# Editing a minibinder against a Knr4/Smi1-like protein

The target is a Knr4/Smi1-like domain-containing protein from Myxococcota.

Target sequence: MTIEWEETWEPLSPEEIRSLEQSLGVALPDMYSEFLETVHGYIPVQCCLTVPRGAGLETTAEFLCGRGDGPDSIIWAQRRAYEGSLAGTIPMAVDAGGNYFVIEPKSGRILFFFHDQVGSPFIPVANSFHDFLSMLHEDDEDLPPVPGLLAT

Starting binder sequence: KRYRFNRNGDQDLFLYRFRENGQYYYSIRYDDDFFPFYVEDGRYYPKDSDIDRDEFRRVIRLLQ

Here is the predicted structure of the unmutated complex.
Amino acid sequence: MTIEWEETWEPLSPEEIRSLEQSLGVALPDMYSEFLETVHGYIPVQCCLTVPRGAGLETTAEFLCGRGDGPDSIIWAQRRAYEGSLAGTIPMAVDAGGNYFVIEPKSGRILFFFHDQVGSPFIPVANSFHDFLSMLHEDDEDLPPVPGLLAT
Amino acid sequence: KRYRFNRNGDQDLFLYRFRENGQYYYSIRYDDDFFPFYVEDGRYYPKDSDIDRDEFRRVIRLLQ
């Protein structure tokens, strides 16, 4: 399945990739750095996925910007989000609740950081960035988006 | 699911629906912050304990 993008960020140059790696203190997995240099997706059309937590968390993914240190950036998430709780990871996406998907640098696997969970907030989601993208799908539920709002 | 909602000109609001442990929740993204909430008897309540209640009320008014 090919991911379609409603919005993208400007692709990173090789210099910008090196700068990002230097800022994060870790190397990016090859497939993720290629993503940033080519697609650099922001908002996928296939934006939905299920995180394997409890009975399942059916949520969304929007991808972070590899350029700069603004609130929508990888660097900001790693350094600032949730009082630095994502330090040592490579944040790559945010979900509908403000939780983060991160790459674990040594393994390349994808973890989900559930910011409101006491104890162990990181949950394994996928074995690689490629496998993570394969989880994305379009919303297939028939329910209305927000009760009362669509009526207006 | 993500919904684009335009209010009073050039600022877009983004509304989300997600489901956790069988329960539907919603969220507003405003100025890169997320305000997750649930609906009970037509009223909106914050989902997260760390959300500023006054800021939540202001953001929710943007839907109204």

Every structure and binding outcome described here comes from prediction, and none has been measured.

## Trial 1: arginine 4 to lysine, arginine 17 to alanine, arginine 19 to tryptophan, lysine 47 to leucine

In the starting binder, Arg4 forms a salt bridge with target Glu7, Arg19 pairs backbones with target Glu58, and Lys47 has no steady partner. Arg17 bridges to target Asp139 and hydrogen-bonds to the backbone of Leu143 and Pro144.

For these edits, predicted binding is far lower than for the starting design, which is kept. No reliable pose emerges. Alanine cannot make Arg17's side-chain bonds, a plausible cause, though any of the edits may contribute.

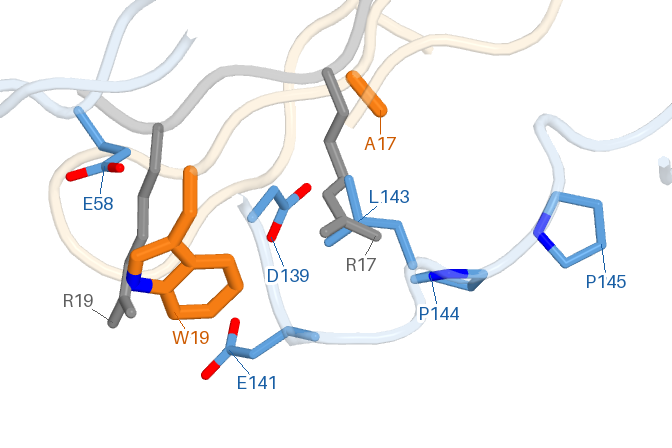
Arginine 17 to alanine and arginine 19 to tryptophan near target Glu58, Asp139 and Leu143, with old side chains gray, new ones orange and target residues blue. Each close-up shows one of several predicted models, with close polar atoms joined by dashes; the text counts only contacts that most of the models share.

## Trial 2: arginine 17 to glutamine

Binder Arg17, which also rests against target Leu143, now changes alone. As long as this edit is included, the binder is expected to underperform the best design so far. Its placement becomes uncertain. Glutamine can donate hydrogen bonds, but probably lacks the reach to hold this target loop.

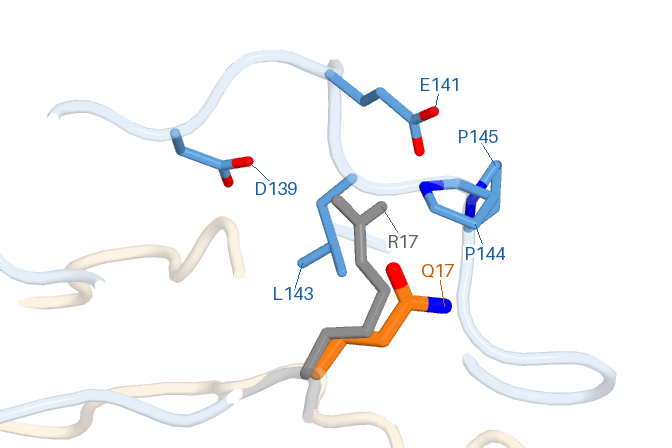
Arginine 17 to glutamine beside target Asp139, Leu143 and Pro144.

## Trial 3: arginine 2 to alanine, arginine 29 to lysine, phenylalanine 34 to leucine

Binder Arg2 and Arg29 both form salt bridges with target Glu62, and Arg2 also reaches Glu6 and Ile43. Binder Phe34 covers target Val94 and Ala96 through Gly98.

Carrying these edits, the modelled complex appears far less stable than the best design so far. It has no dependable pose. The loss of a positive charge or of a flat ring against the glycines could be responsible.

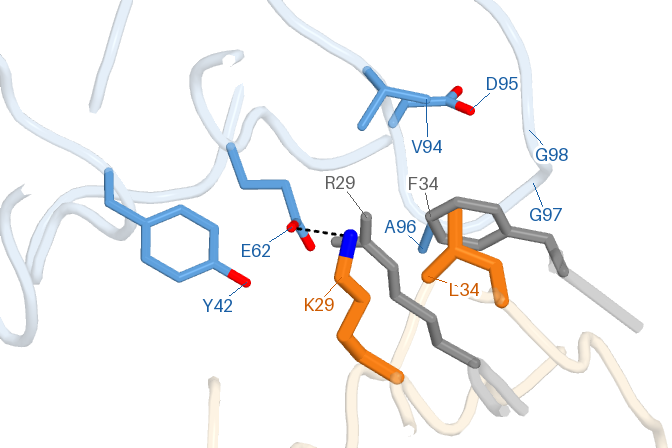
Phenylalanine 34 to leucine and arginine 29 to lysine, with target Glu62 and Val94 through Gly98.

## Trial 4: tyrosine 24 to leucine, tyrosine 26 to phenylalanine, tyrosine 44 to tryptophan

Binder Tyr24 leans on target Leu143. Tyr26 lies against target Val146 and Pro147, which binder Tyr44 only grazes.

For this combination, predicted binding is steady, and the edits are set aside. Leu24 loses Leu143, while Phe26 and Trp44 both meet Val146. The larger ring at 44 may offset packing lost elsewhere.

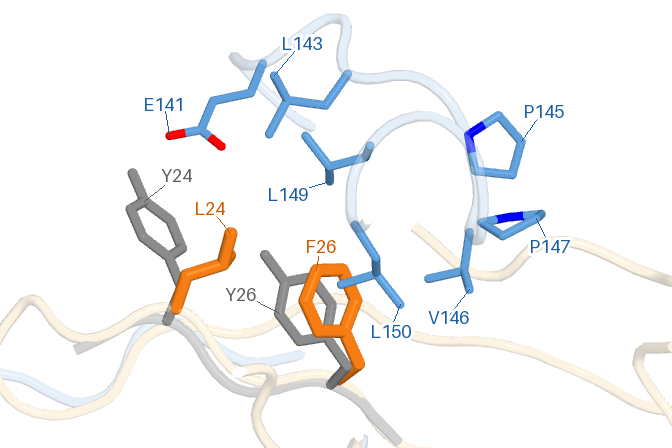
Tyrosine 26 to phenylalanine and tyrosine 24 to leucine, with target Leu143, Val146 and Pro147.

## Trial 5: phenylalanine 18 to asparagine, tyrosine 26 to tryptophan, phenylalanine 37 to leucine

Phe18, on the binder's second strand, sits against target Leu57, Thr59 and Ala96. Binder Tyr26 covers target Val146 and Pro147, and binder Phe37 brushes Val146.

With these edits included, the binder is predicted to fall far short of the best design so far. It cannot be placed confidently. A small polar amide seems ill suited to Phe18's largely nonpolar patch, though that edit is not isolated.

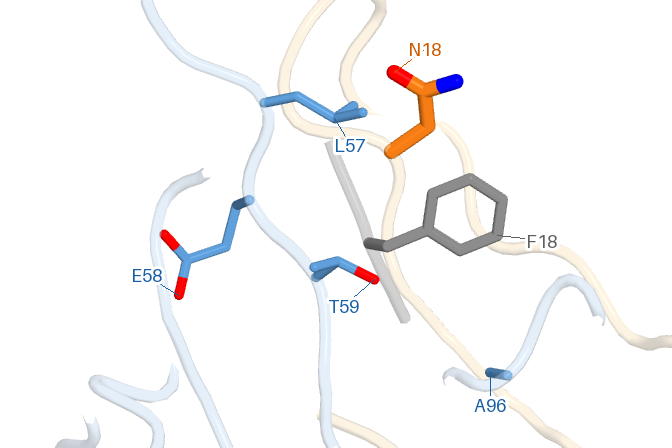
Phenylalanine 18 to asparagine among target Leu57, Thr59 and Ala96.

## Trial 6: phenylalanine 34 to tyrosine, proline 36 to leucine, aspartate 50 to tryptophan

Binder Phe34 covers the target turn around Gly97, Pro36 skims it, and Asp50 has no steady contact.

Carrying these edits, the computed complex appears about as stable as the best design so far, which stays. Tyr34 keeps target Ala96 through Gly98 but loses Val94, while Leu36 and Trp50 hardly engage. Retaining an aromatic ring at 34 probably explains the tolerance.

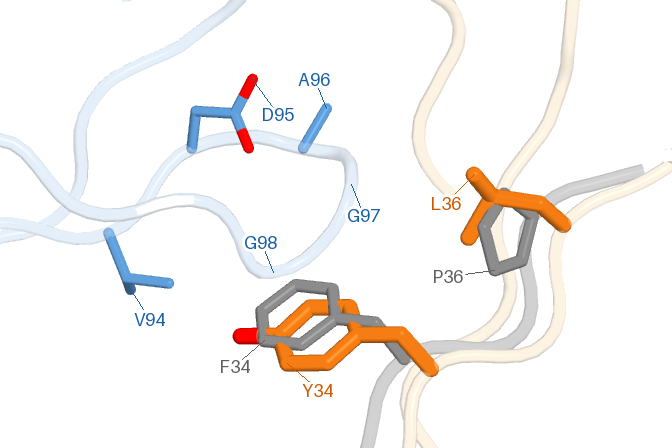
Phenylalanine 34 to tyrosine and proline 36 to leucine over target Val94 through Gly98.

## Trial 7: glutamate 20 to leucine

Glu20, on the binder's second strand, forms a salt bridge with target Arg53 and touches Leu57.

For this edit, predicted binding is higher, and Leu20 is carried forward. It gives up the bridge but meets both Leu57 and Phe114 of the target, while binder Lys47 gains a salt bridge with target Asp116. Either the wider nonpolar contact or the new charge pair could account for the gain.

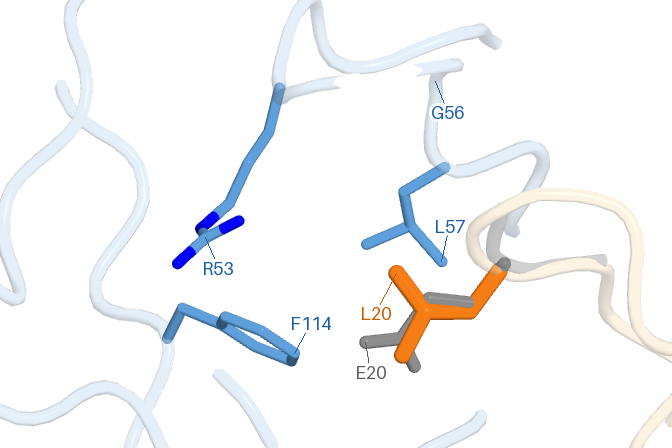
Glutamate 20 to leucine beside target Arg53, Leu57 and Phe114.

## Trial 8: leucine 20 to glutamine

Binder Leu20 lies against target Leu57 and Phe114. As long as glutamine replaces it, the binder is expected to track the best design so far closely, so leucine stays. Gln20 keeps both contacts and hydrogen-bonds to target Gln117, suggesting that this site need not be strictly hydrophobic.

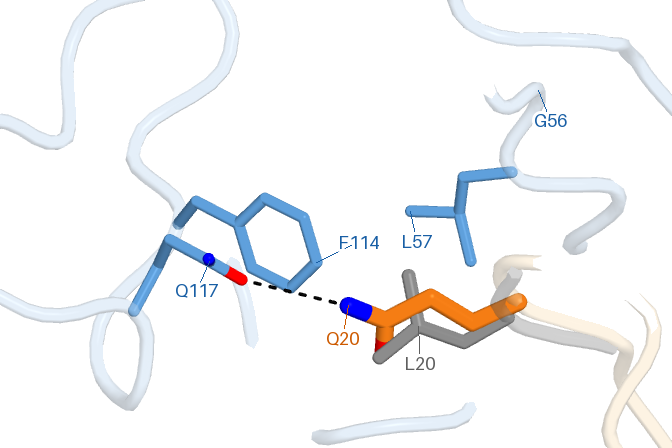
Leucine 20 to glutamine with target Leu57, Phe114 and Gln117.

## Trial 9: phenylalanine 18 to histidine, tyrosine 26 to alanine, arginine 29 to tryptophan

Binder Phe18 occupies the patch beside target Thr59, Tyr26 lines target Pro145 through Pro147, and Arg29 pairs with target Glu62.

Carrying these edits, the predicted complex appears far less stable than the best design so far. No trustworthy pose remains. Two packing surfaces and a charge pair change together, so the cause cannot be narrowed down.

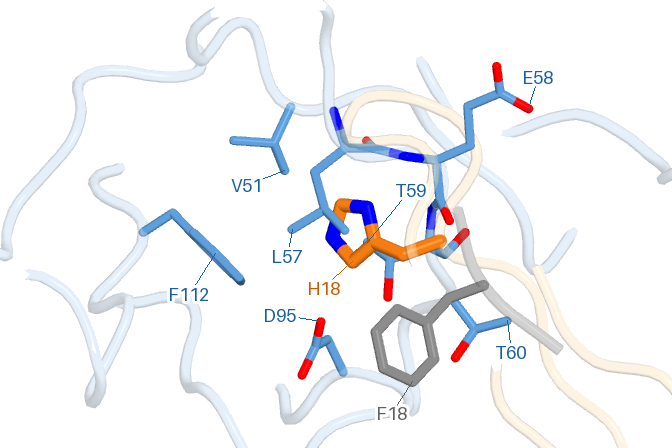
Phenylalanine 18 to histidine, laid onto the earlier design's pose, near target Leu57 and Thr59.

## Trial 10: lysine 1 to arginine, tyrosine 3 to glutamine, leucine 20 to aspartate

Binder Lys1 touches target Asp139, Tyr3 target Pro145, and Leu20 target Leu57 and Phe114.

For these edits, computed binding is about unchanged, and none is kept. Arg1 takes over the Asp139 salt bridge from binder Arg17, Gln3 disengages, and Asp20 trades Phe114 for a bridge to target Arg53. Gains and losses may cancel, leaving an acid at 20 tolerable in this company.

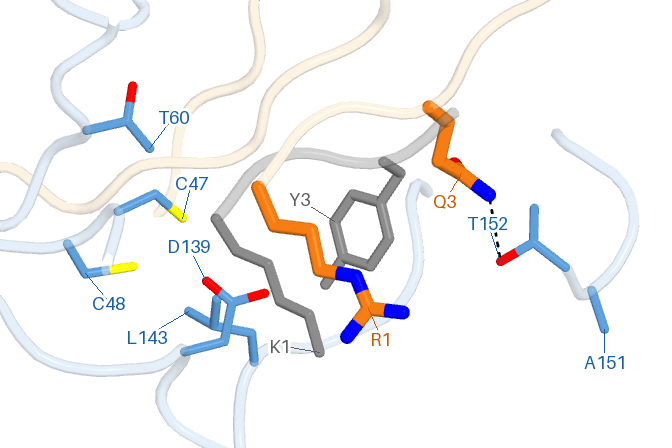
Lysine 1 to arginine and tyrosine 3 to glutamine near target Asp139 and Leu143.

## Trial 11: aspartate 50 to histidine

Asp50 lies in a binder loop with no lasting target contact. With histidine included, the binder is predicted to match the best design so far, which is retained. His50 only brushes target His115, probably too lightly to matter.

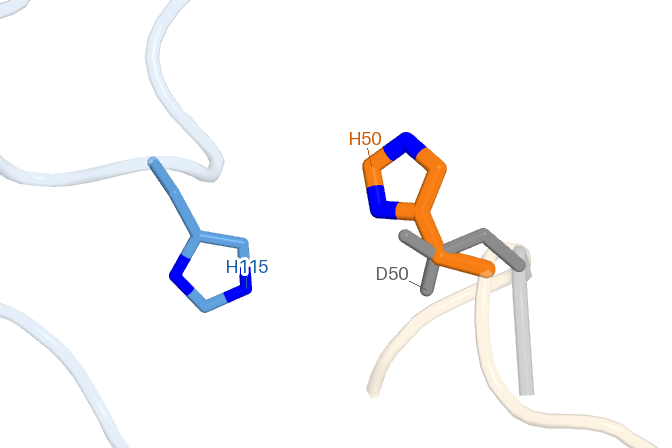
Aspartate 50 to histidine near target His115.

## Trial 12: arginine 19 to lysine

Binder Arg19 pairs backbones with target Glu58 and, in the current design, also forms a salt bridge with it.

Carrying lysine, the modelled complex appears as stable as the best design so far, and arginine stays. The salt bridge goes, but the packing and backbone hydrogen bond persist. Strand pairing seems to be this position's main contribution.

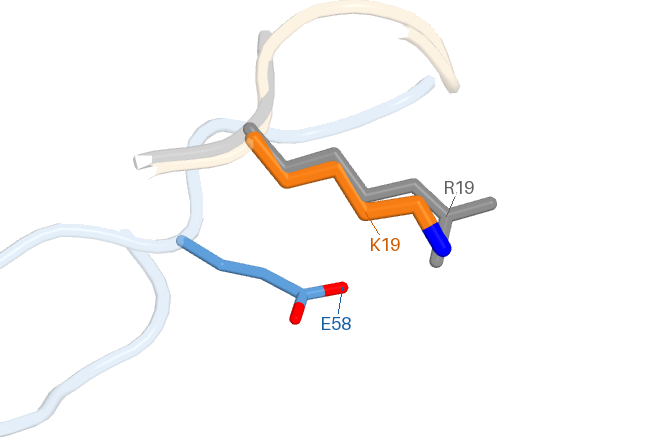
Arginine 19 to lysine alongside target Glu58.

## Trial 13: lysine 1 to arginine, leucine 15 to alanine, asparagine 21 to aspartate, tyrosine 24 to tryptophan

Binder Lys1, Leu15 and Tyr24 touch target Asp139, Val146 and Leu143, respectively. Binder loop residue Asn21 hydrogen-bonds to the target backbone at Ala55 and Gly56.

For these edits, predicted binding is far higher, and all four are carried forward. Asp21 keeps those bonds and adds a salt bridge with target Arg53. Trp24 rests on Leu143, Arg1 makes a backbone hydrogen bond to Asp139, and Ala15 nearly withdraws. The added charge pair and broader ring are plausible contributors, but neither is tested alone.

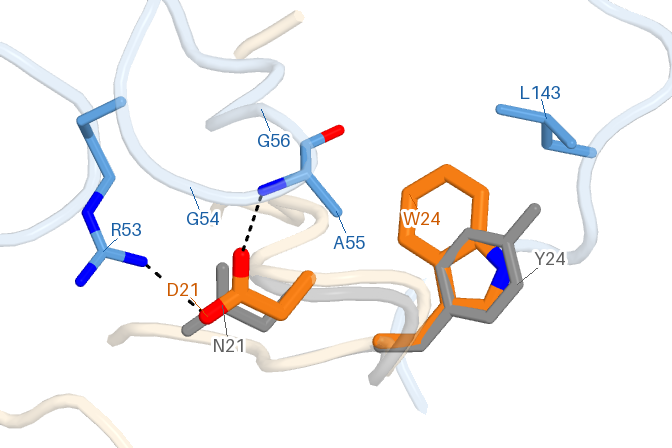
Asparagine 21 to aspartate and tyrosine 24 to tryptophan, with target Arg53 through Gly56 and Leu143.

## Trial 14: aspartate 10 to valine, aspartate 33 to lysine, valine 39 to methionine

Neither binder aspartate contacts the target steadily, while Val39, on the binder's fourth strand, touches target Pro147.

As long as these edits are included, the binder is expected to outbind the best design so far, and all three are kept. Met39 stays on Pro147, and Val10 and Lys33 remain unengaged. Elsewhere, binder Trp24 gains target Pro144 and Arg2 gains target Tyr42, while binder Arg4 and Arg17 lose their salt bridges. These contacts offer no clear explanation, though shedding negative charge may suit the acidic target.

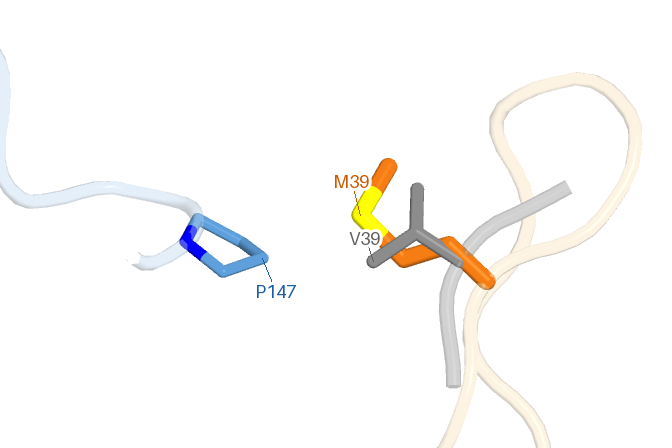
Valine 39 to methionine beside target Pro147.

## Trial 15: aspartate 32 to tyrosine

Binder loop residue Asp32 touches target Pro71, close to the like charge of target Asp72.

Carrying tyrosine, the predicted complex appears less stable than the best design so far. Tyr32 lies against both residues, but binder Arg1 and Arg2 lose polar contacts as Arg4 and Arg17 regain their bridges. The bulky ring may shift the binder, outweighing any relief of repulsion.

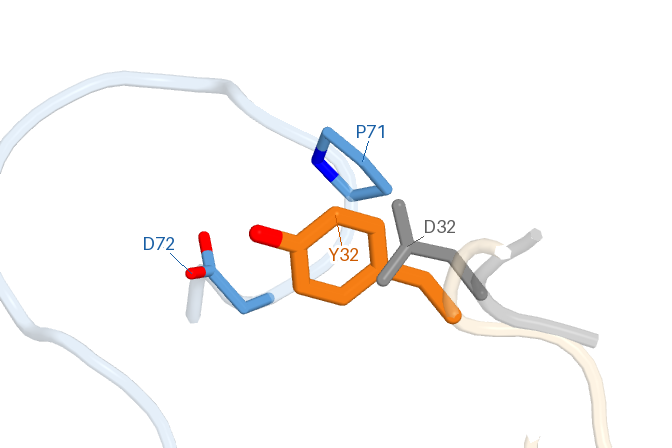
Aspartate 32 to tyrosine beside target Pro71 and Asp72.

## Trial 16: arginine 2 to asparagine, tyrosine 16 to leucine, phenylalanine 34 to glutamine, aspartate 48 to leucine

Binder Arg2 and Tyr16 converge on target Glu62, with Arg2 also holding Glu7 and Tyr42. Binder Phe34 covers the target's Gly97 turn, and Asp48 hydrogen-bonds to target His115.

For these edits, computed binding is far lower, and no convincing pose is found. Dismantling the bonds around Glu62 and removing the ring at 34 are likely causes, but cannot be separated.

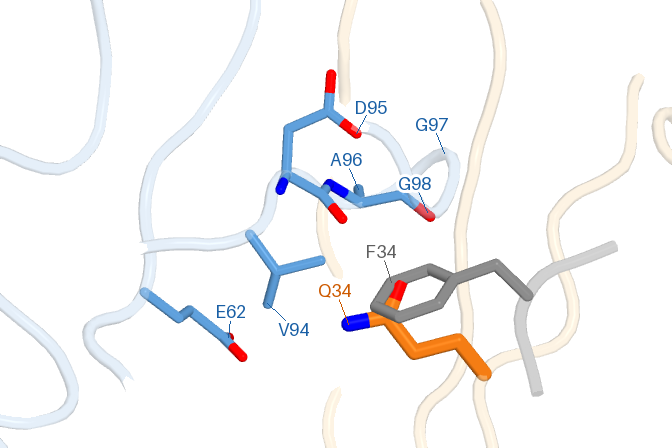
Phenylalanine 34 to glutamine, with target Glu62 and Val94 through Gly98.

## Trial 17: alanine 15 to phenylalanine, arginine 19 to threonine, tryptophan 24 to leucine

Binder Ala15 grazes target Val146 and Leu149, Arg19 pairs with target Glu58, and Trp24 covers target Leu143 and Pro144.

With these edits included, the binder is predicted to underperform the best design so far by a wide margin. Phe15 reaches Val146 and Thr19 preserves the backbone pairing, but Leu24 loses hold of the target. The missing tryptophan is a suspect, yet leucine was tolerated in place of tyrosine in trial 4, so the other edits may share the cost.

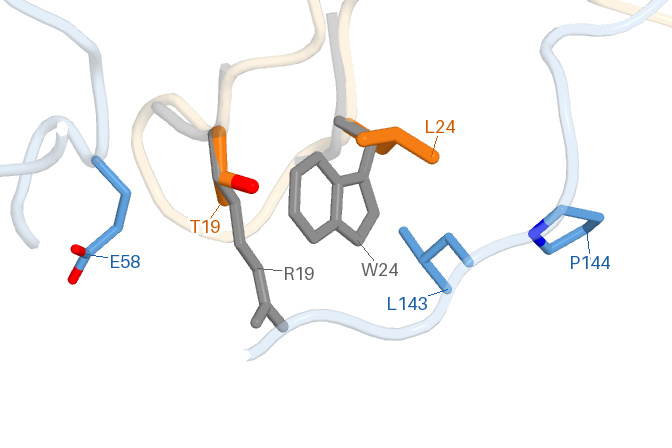
Arginine 19 to threonine and tryptophan 24 to leucine, with target Glu58, Leu143 and Pro144.

## Trial 18: lysine 47 to histidine

Binder loop residue Lys47 forms a salt bridge with target Asp116.

Carrying histidine, the modelled complex appears far less stable than the best design so far. His47 scarcely reaches Asp116, and binder Phe18 and Tyr44 lose target Gly97 and Pro147, respectively. Shorter and mostly uncharged, histidine probably cannot anchor this loop as lysine does.

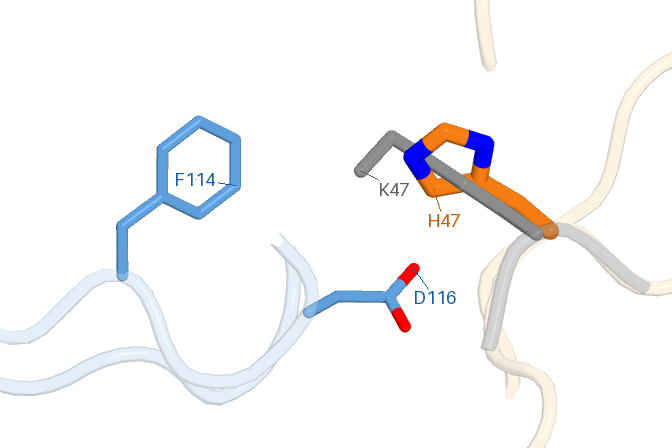
Lysine 47 to histidine near target Phe114 and Asp116.

## The final design and what the target wants

The overall best design combines the edits of trials 7, 13 and 14, and is predicted to bind far better than the start, with a confidently modelled interface.

Final binder sequence: RRYRFNRNGVQDLFAYRFRLDGQWYYSIRYDDKFFPFYMEDGRYYPKDSDIDRDEFRRVIRLLQ

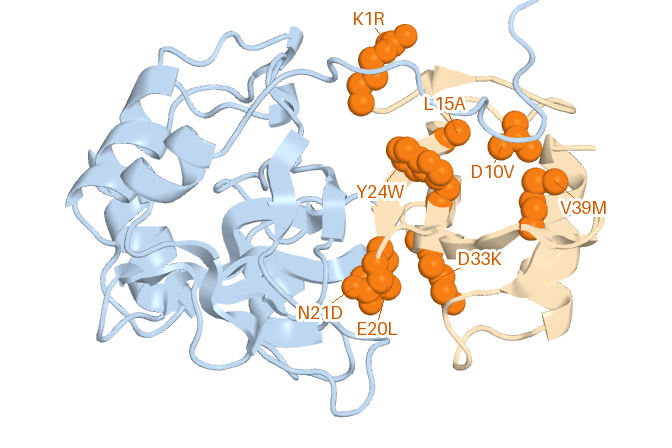
The final complex, with the target pale blue, the binder pale orange and side chains that differ from the start as orange spheres.

The predictions favor a binder strand that pairs with target Glu58 through position 19, where arginine and lysine serve alike. Around it, they favor Phe18 against target Thr59 and Ala96, leucine or glutamine at 20 against target Leu57 and Phe114, and Asp21 beside target Arg53. Aromatic rings suit binder positions 24 and 26, along the target loop from Leu143 to Pro147, and position 34, over the target's Gly97 turn. The evidence for Asp21 and all these rings comes from combined edits.

The predictions also favor long, positive binder side chains. Single edits support Arg17 at the target's Leu143 loop and Lys47 at target Asp116, while combined edits point to Arg2 and Arg29, with Tyr16, around target Glu62. The changes to avoid are shortening or neutralizing these basic anchors, replacing the central aromatic rings with small or polar groups, and placing tyrosine at binder position 32.